The target is an OmpA family protein from Paraburkholderia, possibly just one domain of it. The site is a stretch of β-strand bordered by helices and loops, and the binder is a 124-residue nanobody.

Target sequence: MKGIRQLHINGYTDRLGSDAYNQQLSLQRAQTVREYLRNHGVTLPITAQGYGKANPLAECPRKKRDELVQCLAPNRRVEIDFVRDQG

Starting nanobody: QVQLQESGGGLVQAGESLRLSCAASGGTFSIAEMGWFRQAPGKEREFVASIIWILGKIYAMDFVKGRFTISRDNSKNTLYLQMNSLKPEDTAVYYCAAHGSVYLTLPLYNVDYWGQGTQVTVSS

Predicted structure:
Amino acid sequence: MKGIRQLHINGYTDRLGSDAYNQQLSLQRAQTVREYLRNHGVTLPITAQGYGKANPLAECPRKKRDELVQCLAPNRRVEIDFVRDQG
Amino acid sequence: QVQLQESGGGLVQAGESLRLSCAASGGTFSIAEMGWFRQAPGKEREFVASIIWILGKIYAMDFVKGRFTISRDNSKNTLYLQMNSLKPEDTAVYYCAAHGSVYLTLPLYNVDYWGQGTQVTVSS
Repeated sequence: MKGIRQLHINGYTDRLGSDAYNQQLSLQRAQTVREYLRNHGVTLPITAQGYGKANPLAECPRKKRDELVQCLAPNRRVEIDFVRDQG
Repeated sequence: QVQLQESGGGLVQAGESLRLSCAASGGTFSIAEMGWFRQAPGKEREFVASIIWILGKIYAMDFVKGRFTISRDNSKNTLYLQMNSLKPEDTAVYYCAAHGSVYLTLPLYNVDYWGQGTQVTVSS
């Protein structure tokens, strides 16, 4: 883990559902991953945050409902970002 | 910034093995996930396998399981793809790929850095 001082775990949802539900779900996803990493020997400081429907990987314009849910799947994710020493 | 250089490609007969290498340089501490894609003539580039650097977790497509093994050498910042029991359908340009973040369950969904590619040709 050379040069890494912290991990940020960022949870996301798709744009379906309420903002409050998506915020809670995205936070829960990030927290679950944080606990997994801690239980598997990661000793760096870890923050976990939920961002709801922010930063979509897929936009999926004009899809029908069931095609839309499948198309939006990449947005329902957790990202791990590495914070470097000199940044 | 980060540069990826593949090597180890070539012409082999079906059933034989090759080991591909990908050396990373130029700010490699920014890499979180590395892996391999391949592109056969007339086809789209497709994911083969990846490894999450910090966790050692490996993702591999079913079509290569049991035949290809991805591994790493942290001291040399080098990624390997050991390819055994090669078939003509494995003929492709193999690309090393790296990304600065990890999207869990979405291996290398985005790629920040690509290598130049190395040709693997498997004859009957």

Numbering runs sequentially along each chain, with no antibody scheme. Every structure here is a model, and every binding outcome is a prediction drawn from those models.

The nanobody's CDR3 pairs backbone to backbone with the target's V78 and I80, CDR1 sits by the target's R84, and CDR2 touches its M1, L37 and F82. Each mutant is built on the parent, the best design so far, and substitutions are always in the binder.

## Mutant 1: Y103S

Y103, in CDR3, packs against the target's L57 and E79. With Y103S, the predicted interface is likely worse than the parent's. No reliable pose emerges; serine is probably too small to cover the surface the ring did.

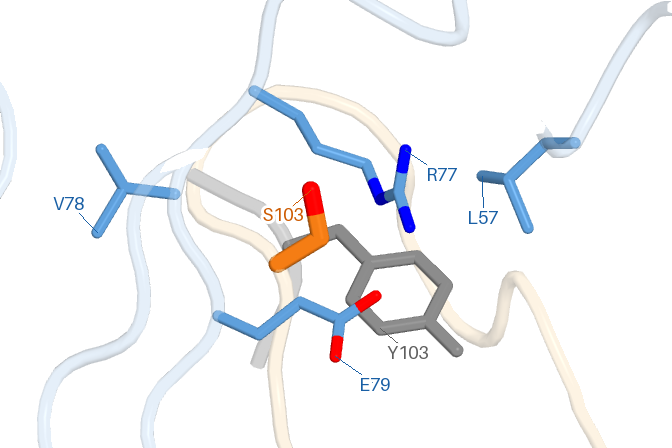
Y103S near target L57 and E79, with the old side chain gray, the new one orange and target residues blue. Each close-up shows one of several predicted models, with close polar atoms joined by dashes; a bond that most other predictions lack is treated as absent in the text.

## Mutant 2: S101T/Y103G/L106K

In CDR3, S101 grazes the target's I80 and D81, Y103 covers its L57 and E79, and L106 rests on its P74 and R77. Predicted association is strongly disfavored relative to the parent. The binder has no clear placement. Losing the ring and putting a positive charge near an arginine are both plausible costs.

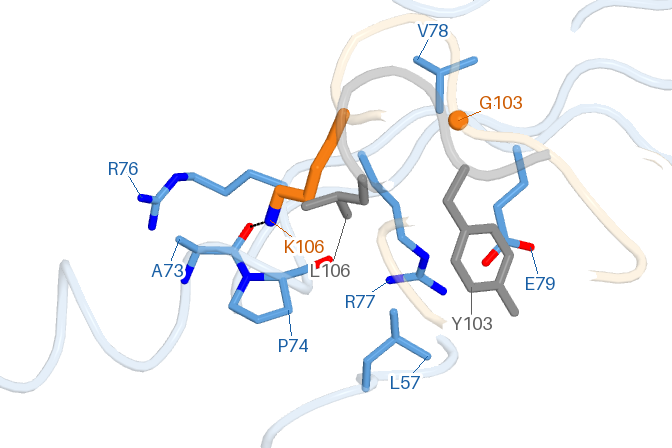
Y103G and L106K near target L57, P74, R77 and E79.

## Mutant 3: F29L/Y103L/L104F

F29, in CDR1, leans on the target's R84, and Y103 on its L57 and E79. L104 nestles against the target's V33, V78 and I80. I'd call this trio a predicted loser for binding. The pose is uncertain, and although all three positions stay hydrophobic, their new shapes may fit less well.

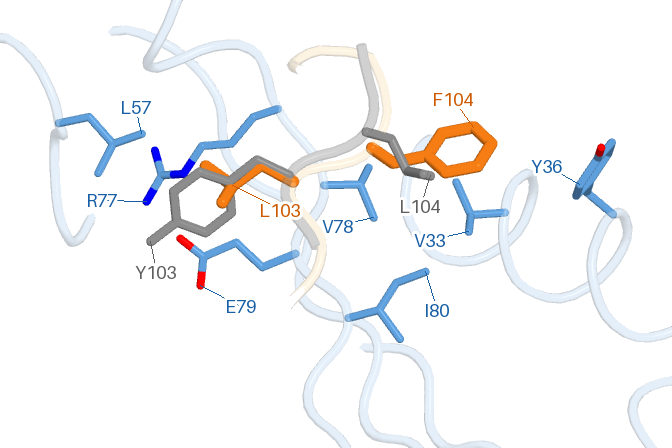
L104F and Y103L near target V33, L57, V78, E79 and I80.

## Mutant 4: F29M/I31V/Y103D

F29 packs against the target's R84, I31 just brushes it, and Y103 lies over target L57 and E79. Should the binder carry these substitutions, its affinity is expected to fall sharply. No dependable complex results. Aspartate beside the target's acidic E79 is a suspect, though it isn't tested alone.

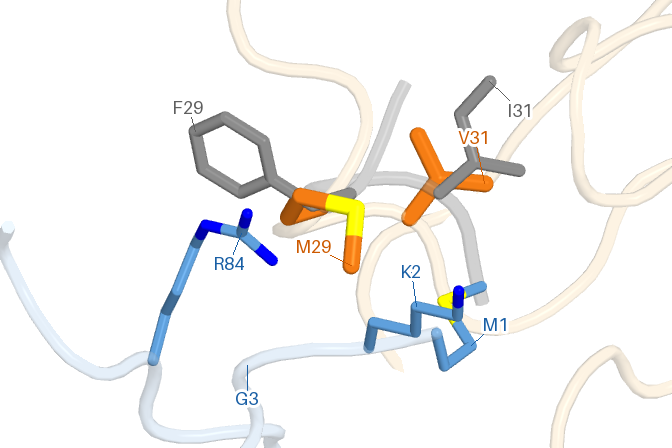
F29M and I31V near target K2 and R84.

## Mutant 5: F29E/I31E/W53M

F29 packs on the target's R84 and hydrogen-bonds to it through the backbone. I31 grazes that arginine, while W53, in CDR2, has no consistent target contact. Relative to the parent, these substitutions strengthen the predicted association, and this mutant becomes the parent.

M53 now packs against the target's M1, while E29 and E31 only skim its K2 and R84, respectively. Two acids near two basic residues may help, as may the new methionine contact, but the credit belongs to the set.

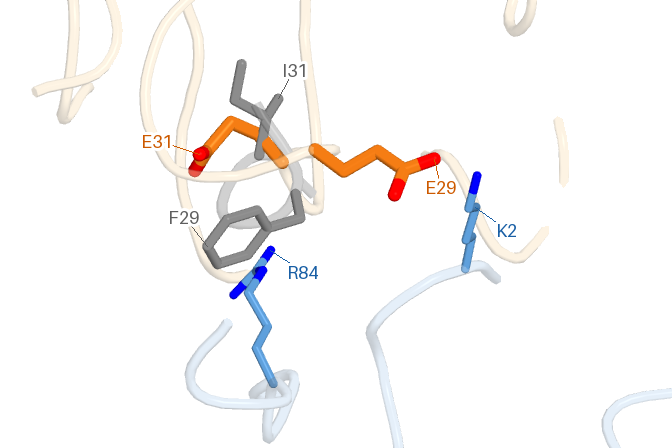
F29E and I31E near target K2 and R84.

## Mutant 6: G100S

G100, in CDR3, lightly touches the target's F82 and R84. The modeled interface with G100S is likely worse than the parent's. Serine makes the same faint contacts, so they don't explain the loss; the loop may need glycine's backbone freedom.

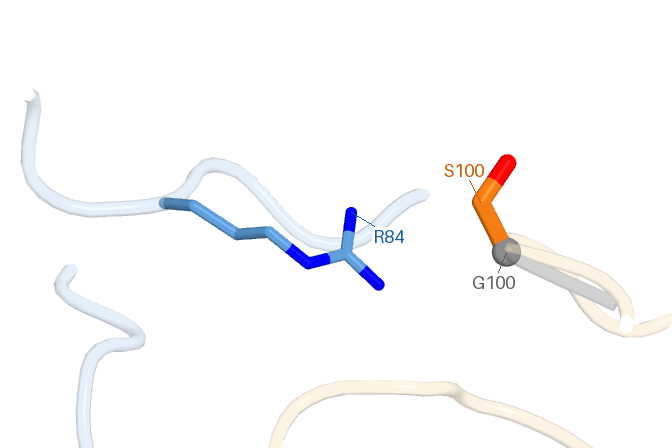
G100S near target R84.

## Mutant 7: L106G

L106 sits against the target's P74 and R77. For the binder carrying L106G, computed association is heavily disfavored. No convincing pose is found. Glycine removes the nonpolar contact with the proline ring and probably loosens the loop too.

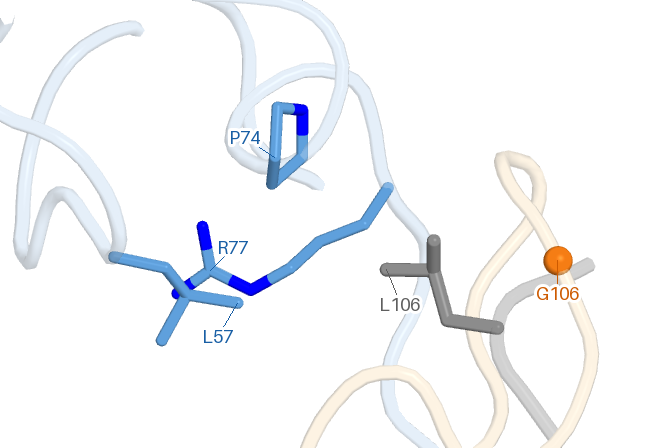
L106G near target L57, P74 and R77.

## Mutant 8: M53L/L106G/Y109S

M53 touches the target's M1, L106 its P74 and R77, and Y109, in CDR3, its L57 and P74. I'd call this a big predicted loser against the parent. The placement is unresolved. L106G is already very costly alone, so we learn little about the other two.

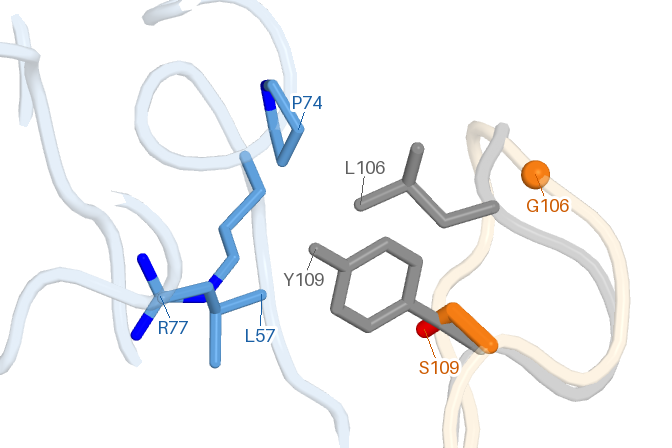
L106G and Y109S near target L57, P74 and R77, with the mutant overlaid on the parent's pose.

## Mutant 9: I54L/S101L/L106I

In this parent, CDR2's I54 packs among the target's M1, L7, V42 and F82. S101 hydrogen-bonds to target D81, and L106 meets P74 and R77. With all three replaced, predicted affinity drops steeply. No trustworthy pose remains. Leucine at 101 cannot make serine's hydrogen bond, and the two isomer swaps may also disturb packing.

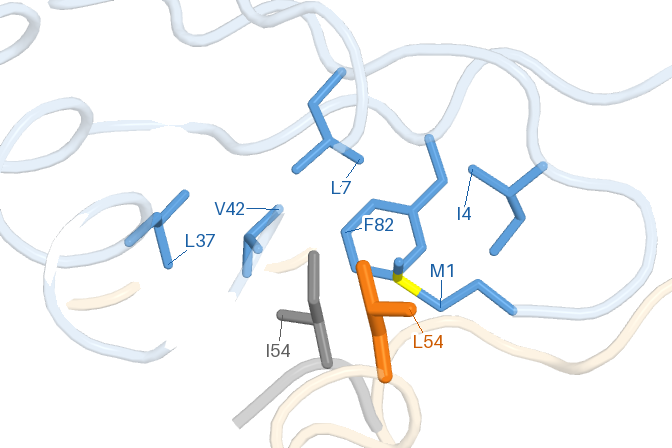
I54L near target M1, L7, V42 and F82.

## Mutant 10: E29F/V102I/L108G

E29 grazes the target's K2, V102 pairs with the backbone of its I80, and L108 makes no lasting target contact. Relative to the parent, the set greatly weakens the modeled association. The complex is poorly defined, with no obvious culprit. Even L108 could matter, by supporting the shape of CDR3.

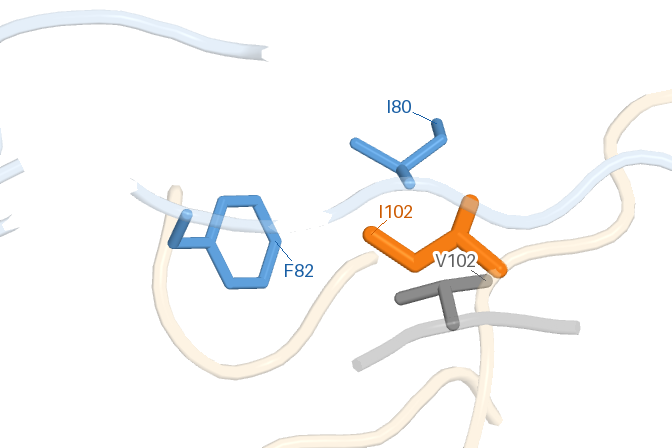
V102I near target I80 and F82.

## Mutant 11: L104D

L104 packs against the target's V33, V78 and I80, and forms a backbone hydrogen bond with V78. The predicted interface for L104D is likely far worse than the parent's. The binder finds no settled position, probably because burying a charge among these nonpolar side chains costs water contacts that nothing replaces.

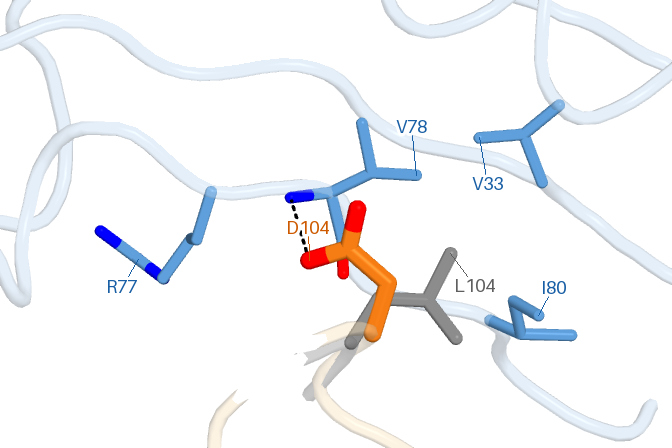
L104D near target V33, V78 and I80.

## Mutant 12: T28F/I54V/L104P

T28, in CDR1, brushes the target's R84, I54 occupies the patch around its F82, and L104 pairs with its V78. This mutant's predicted association is strongly disfavored relative to the parent. Its pose is unreliable. Proline lacks the backbone NH used in strand pairing, which could hurt at 104, but the other substitutions may contribute.

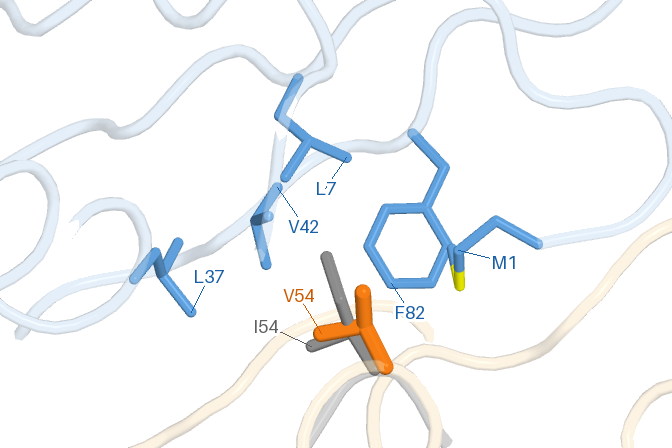
I54V near target M1, L7, V42 and F82.

## Mutant 13: S101N

S101 packs against the target's D81 and hydrogen-bonds to it. I'd call S101N a predicted winner for binding, and it joins F29E/I31E/W53M in the parent.

N101 still packs on D81, but its hydrogen bond goes to the backbone of target F82. The longer amide plausibly secures CDR3 to the strand better. The gain comes even though binder I54 loses touch with target L7 and V42.

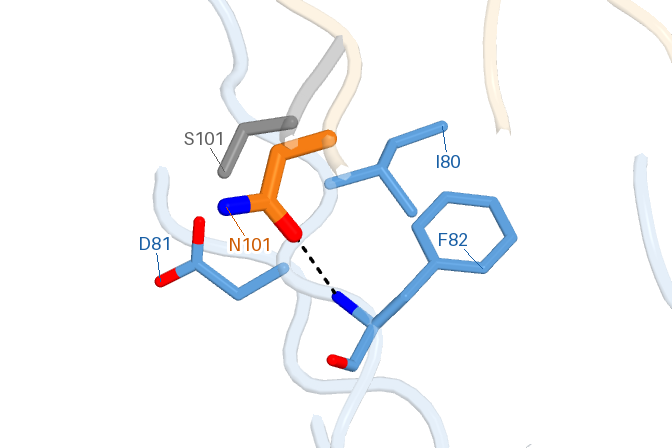
S101N near target I80, D81 and F82.

## Mutant 14: S30E/G100Q/N101W

S30 and G100 now both hydrogen-bond through their backbones to the target's R84, while N101 engages its D81 and F82. Should the binder carry this trio, its computed affinity falls a long way. No firm pose appears. Three larger side chains may crowd these close polar contacts.

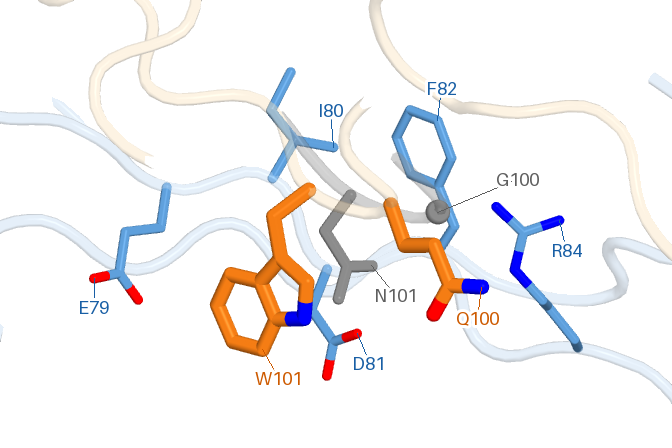
N101W and G100Q near target D81, F82 and R84.

## Mutant 15: L106Y

In the current parent, L106 packs against the target's P74. L106Y greatly weakens the predicted association. The binder cannot be placed with confidence. Since glycine also fares badly here, the spot seems to want a mid-sized nonpolar side chain.

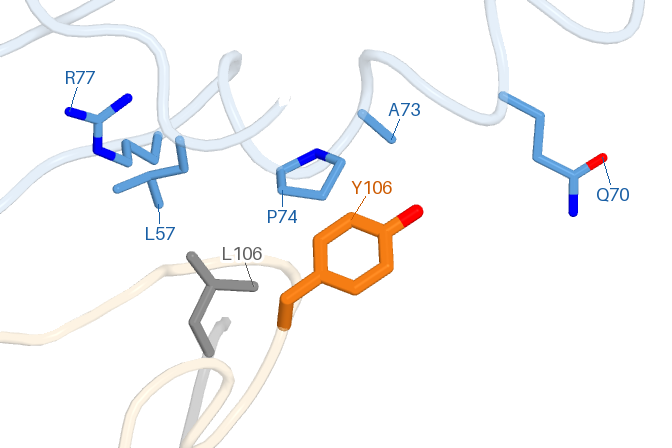
L106Y near target L57, P74 and R77.

## Mutant 16: T28V

T28 now just reaches the target's K2 and G3. With T28V, the modeled interface is likely worse than the parent's. V28 has no steady target contact, while binder I54 regains target V42. These small shifts don't explain the result, though threonine's hydroxyl may suit this peripheral position.

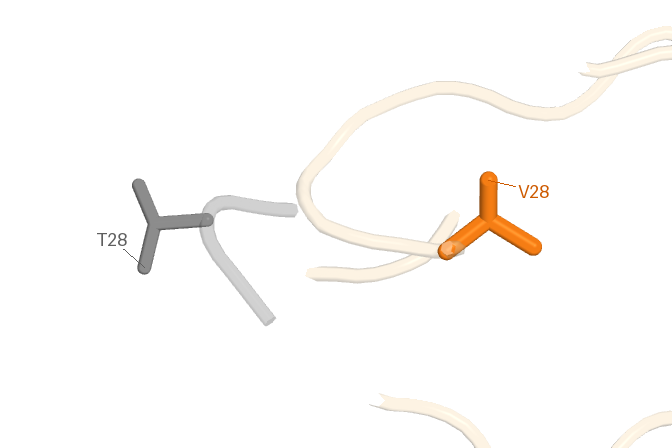
T28V, with the parent overlaid on the mutant's pose and no target residue close enough to draw.

## Mutant 17: Y103M

Y103 still lies across the target's L57 and E79. For the binder carrying Y103M, predicted association is strongly disfavored relative to the parent.

M103 keeps both contacts and adds target R77, but binder Y109 loses its contact with L57. Touching more residues need not mean fitting better: the flat, rigid ring probably organizes this corner in a way that neither methionine nor serine can.

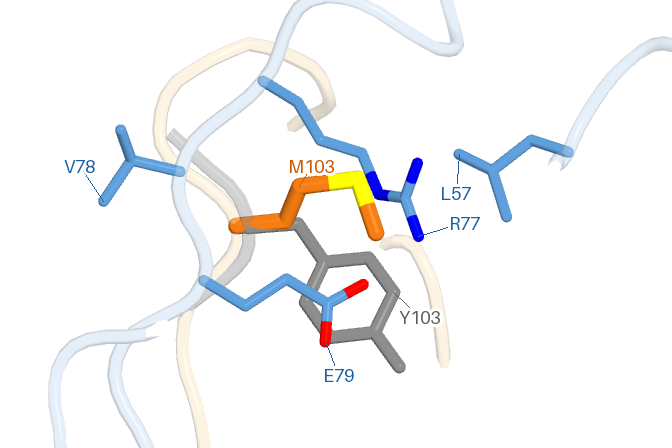
Y103M near target L57, R77 and E79.

## What the predictions favor

The best design is F29E/I31E/W53M/S101N. It is predicted to bind far better than the starting nanobody, with moderate confidence in its modeled interface.

Final sequence: QVQLQESGGGLVQAGESLRLSCAASGGTESEAEMGWFRQAPGKEREFVASIIMILGKIYAMDFVKGRFTISRDNSKNTLYLQMNSLKPEDTAVYYCAAHGNVYLTLPLYNVDYWGQGTQVTVSS

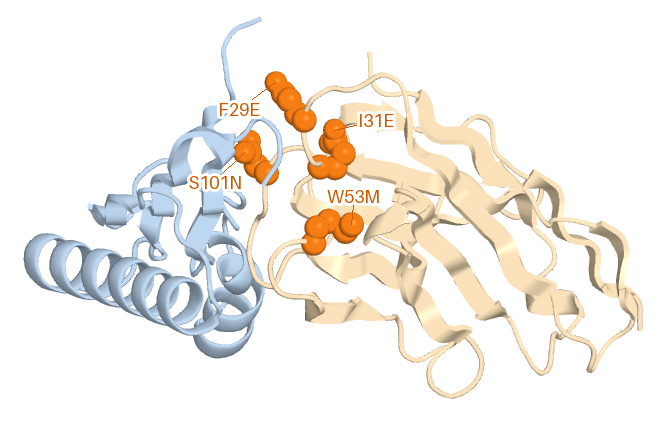
The final complex, with the target pale blue, the binder pale orange and side chains that differ from the start as orange spheres.

The predictions favor a CDR3 that pairs with the target's strand, through the backbones of binder V102 and L104. Around that pairing, they favor tyrosine at 103 over target L57 and E79, leucine at 104 against V33, V78 and I80, and leucine at 106 on P74. Glycine suits binder position 100, and asparagine at 101 reaches the backbone of target F82.

In CDR2, nonpolar I54 and L55 cover the target's M1, F82, Y36 and L37. Acidic CDR1 residues appear to suit the basic edge of the site, where binder E29 forms a salt bridge with target R84 in the final model, although they are only introduced together with W53M.

The changes to avoid, by these predictions, are losing the ring at 103, burying a charge at 104, making 106 much smaller or bulkier, adding a side chain at 100, and trading threonine for valine at 28.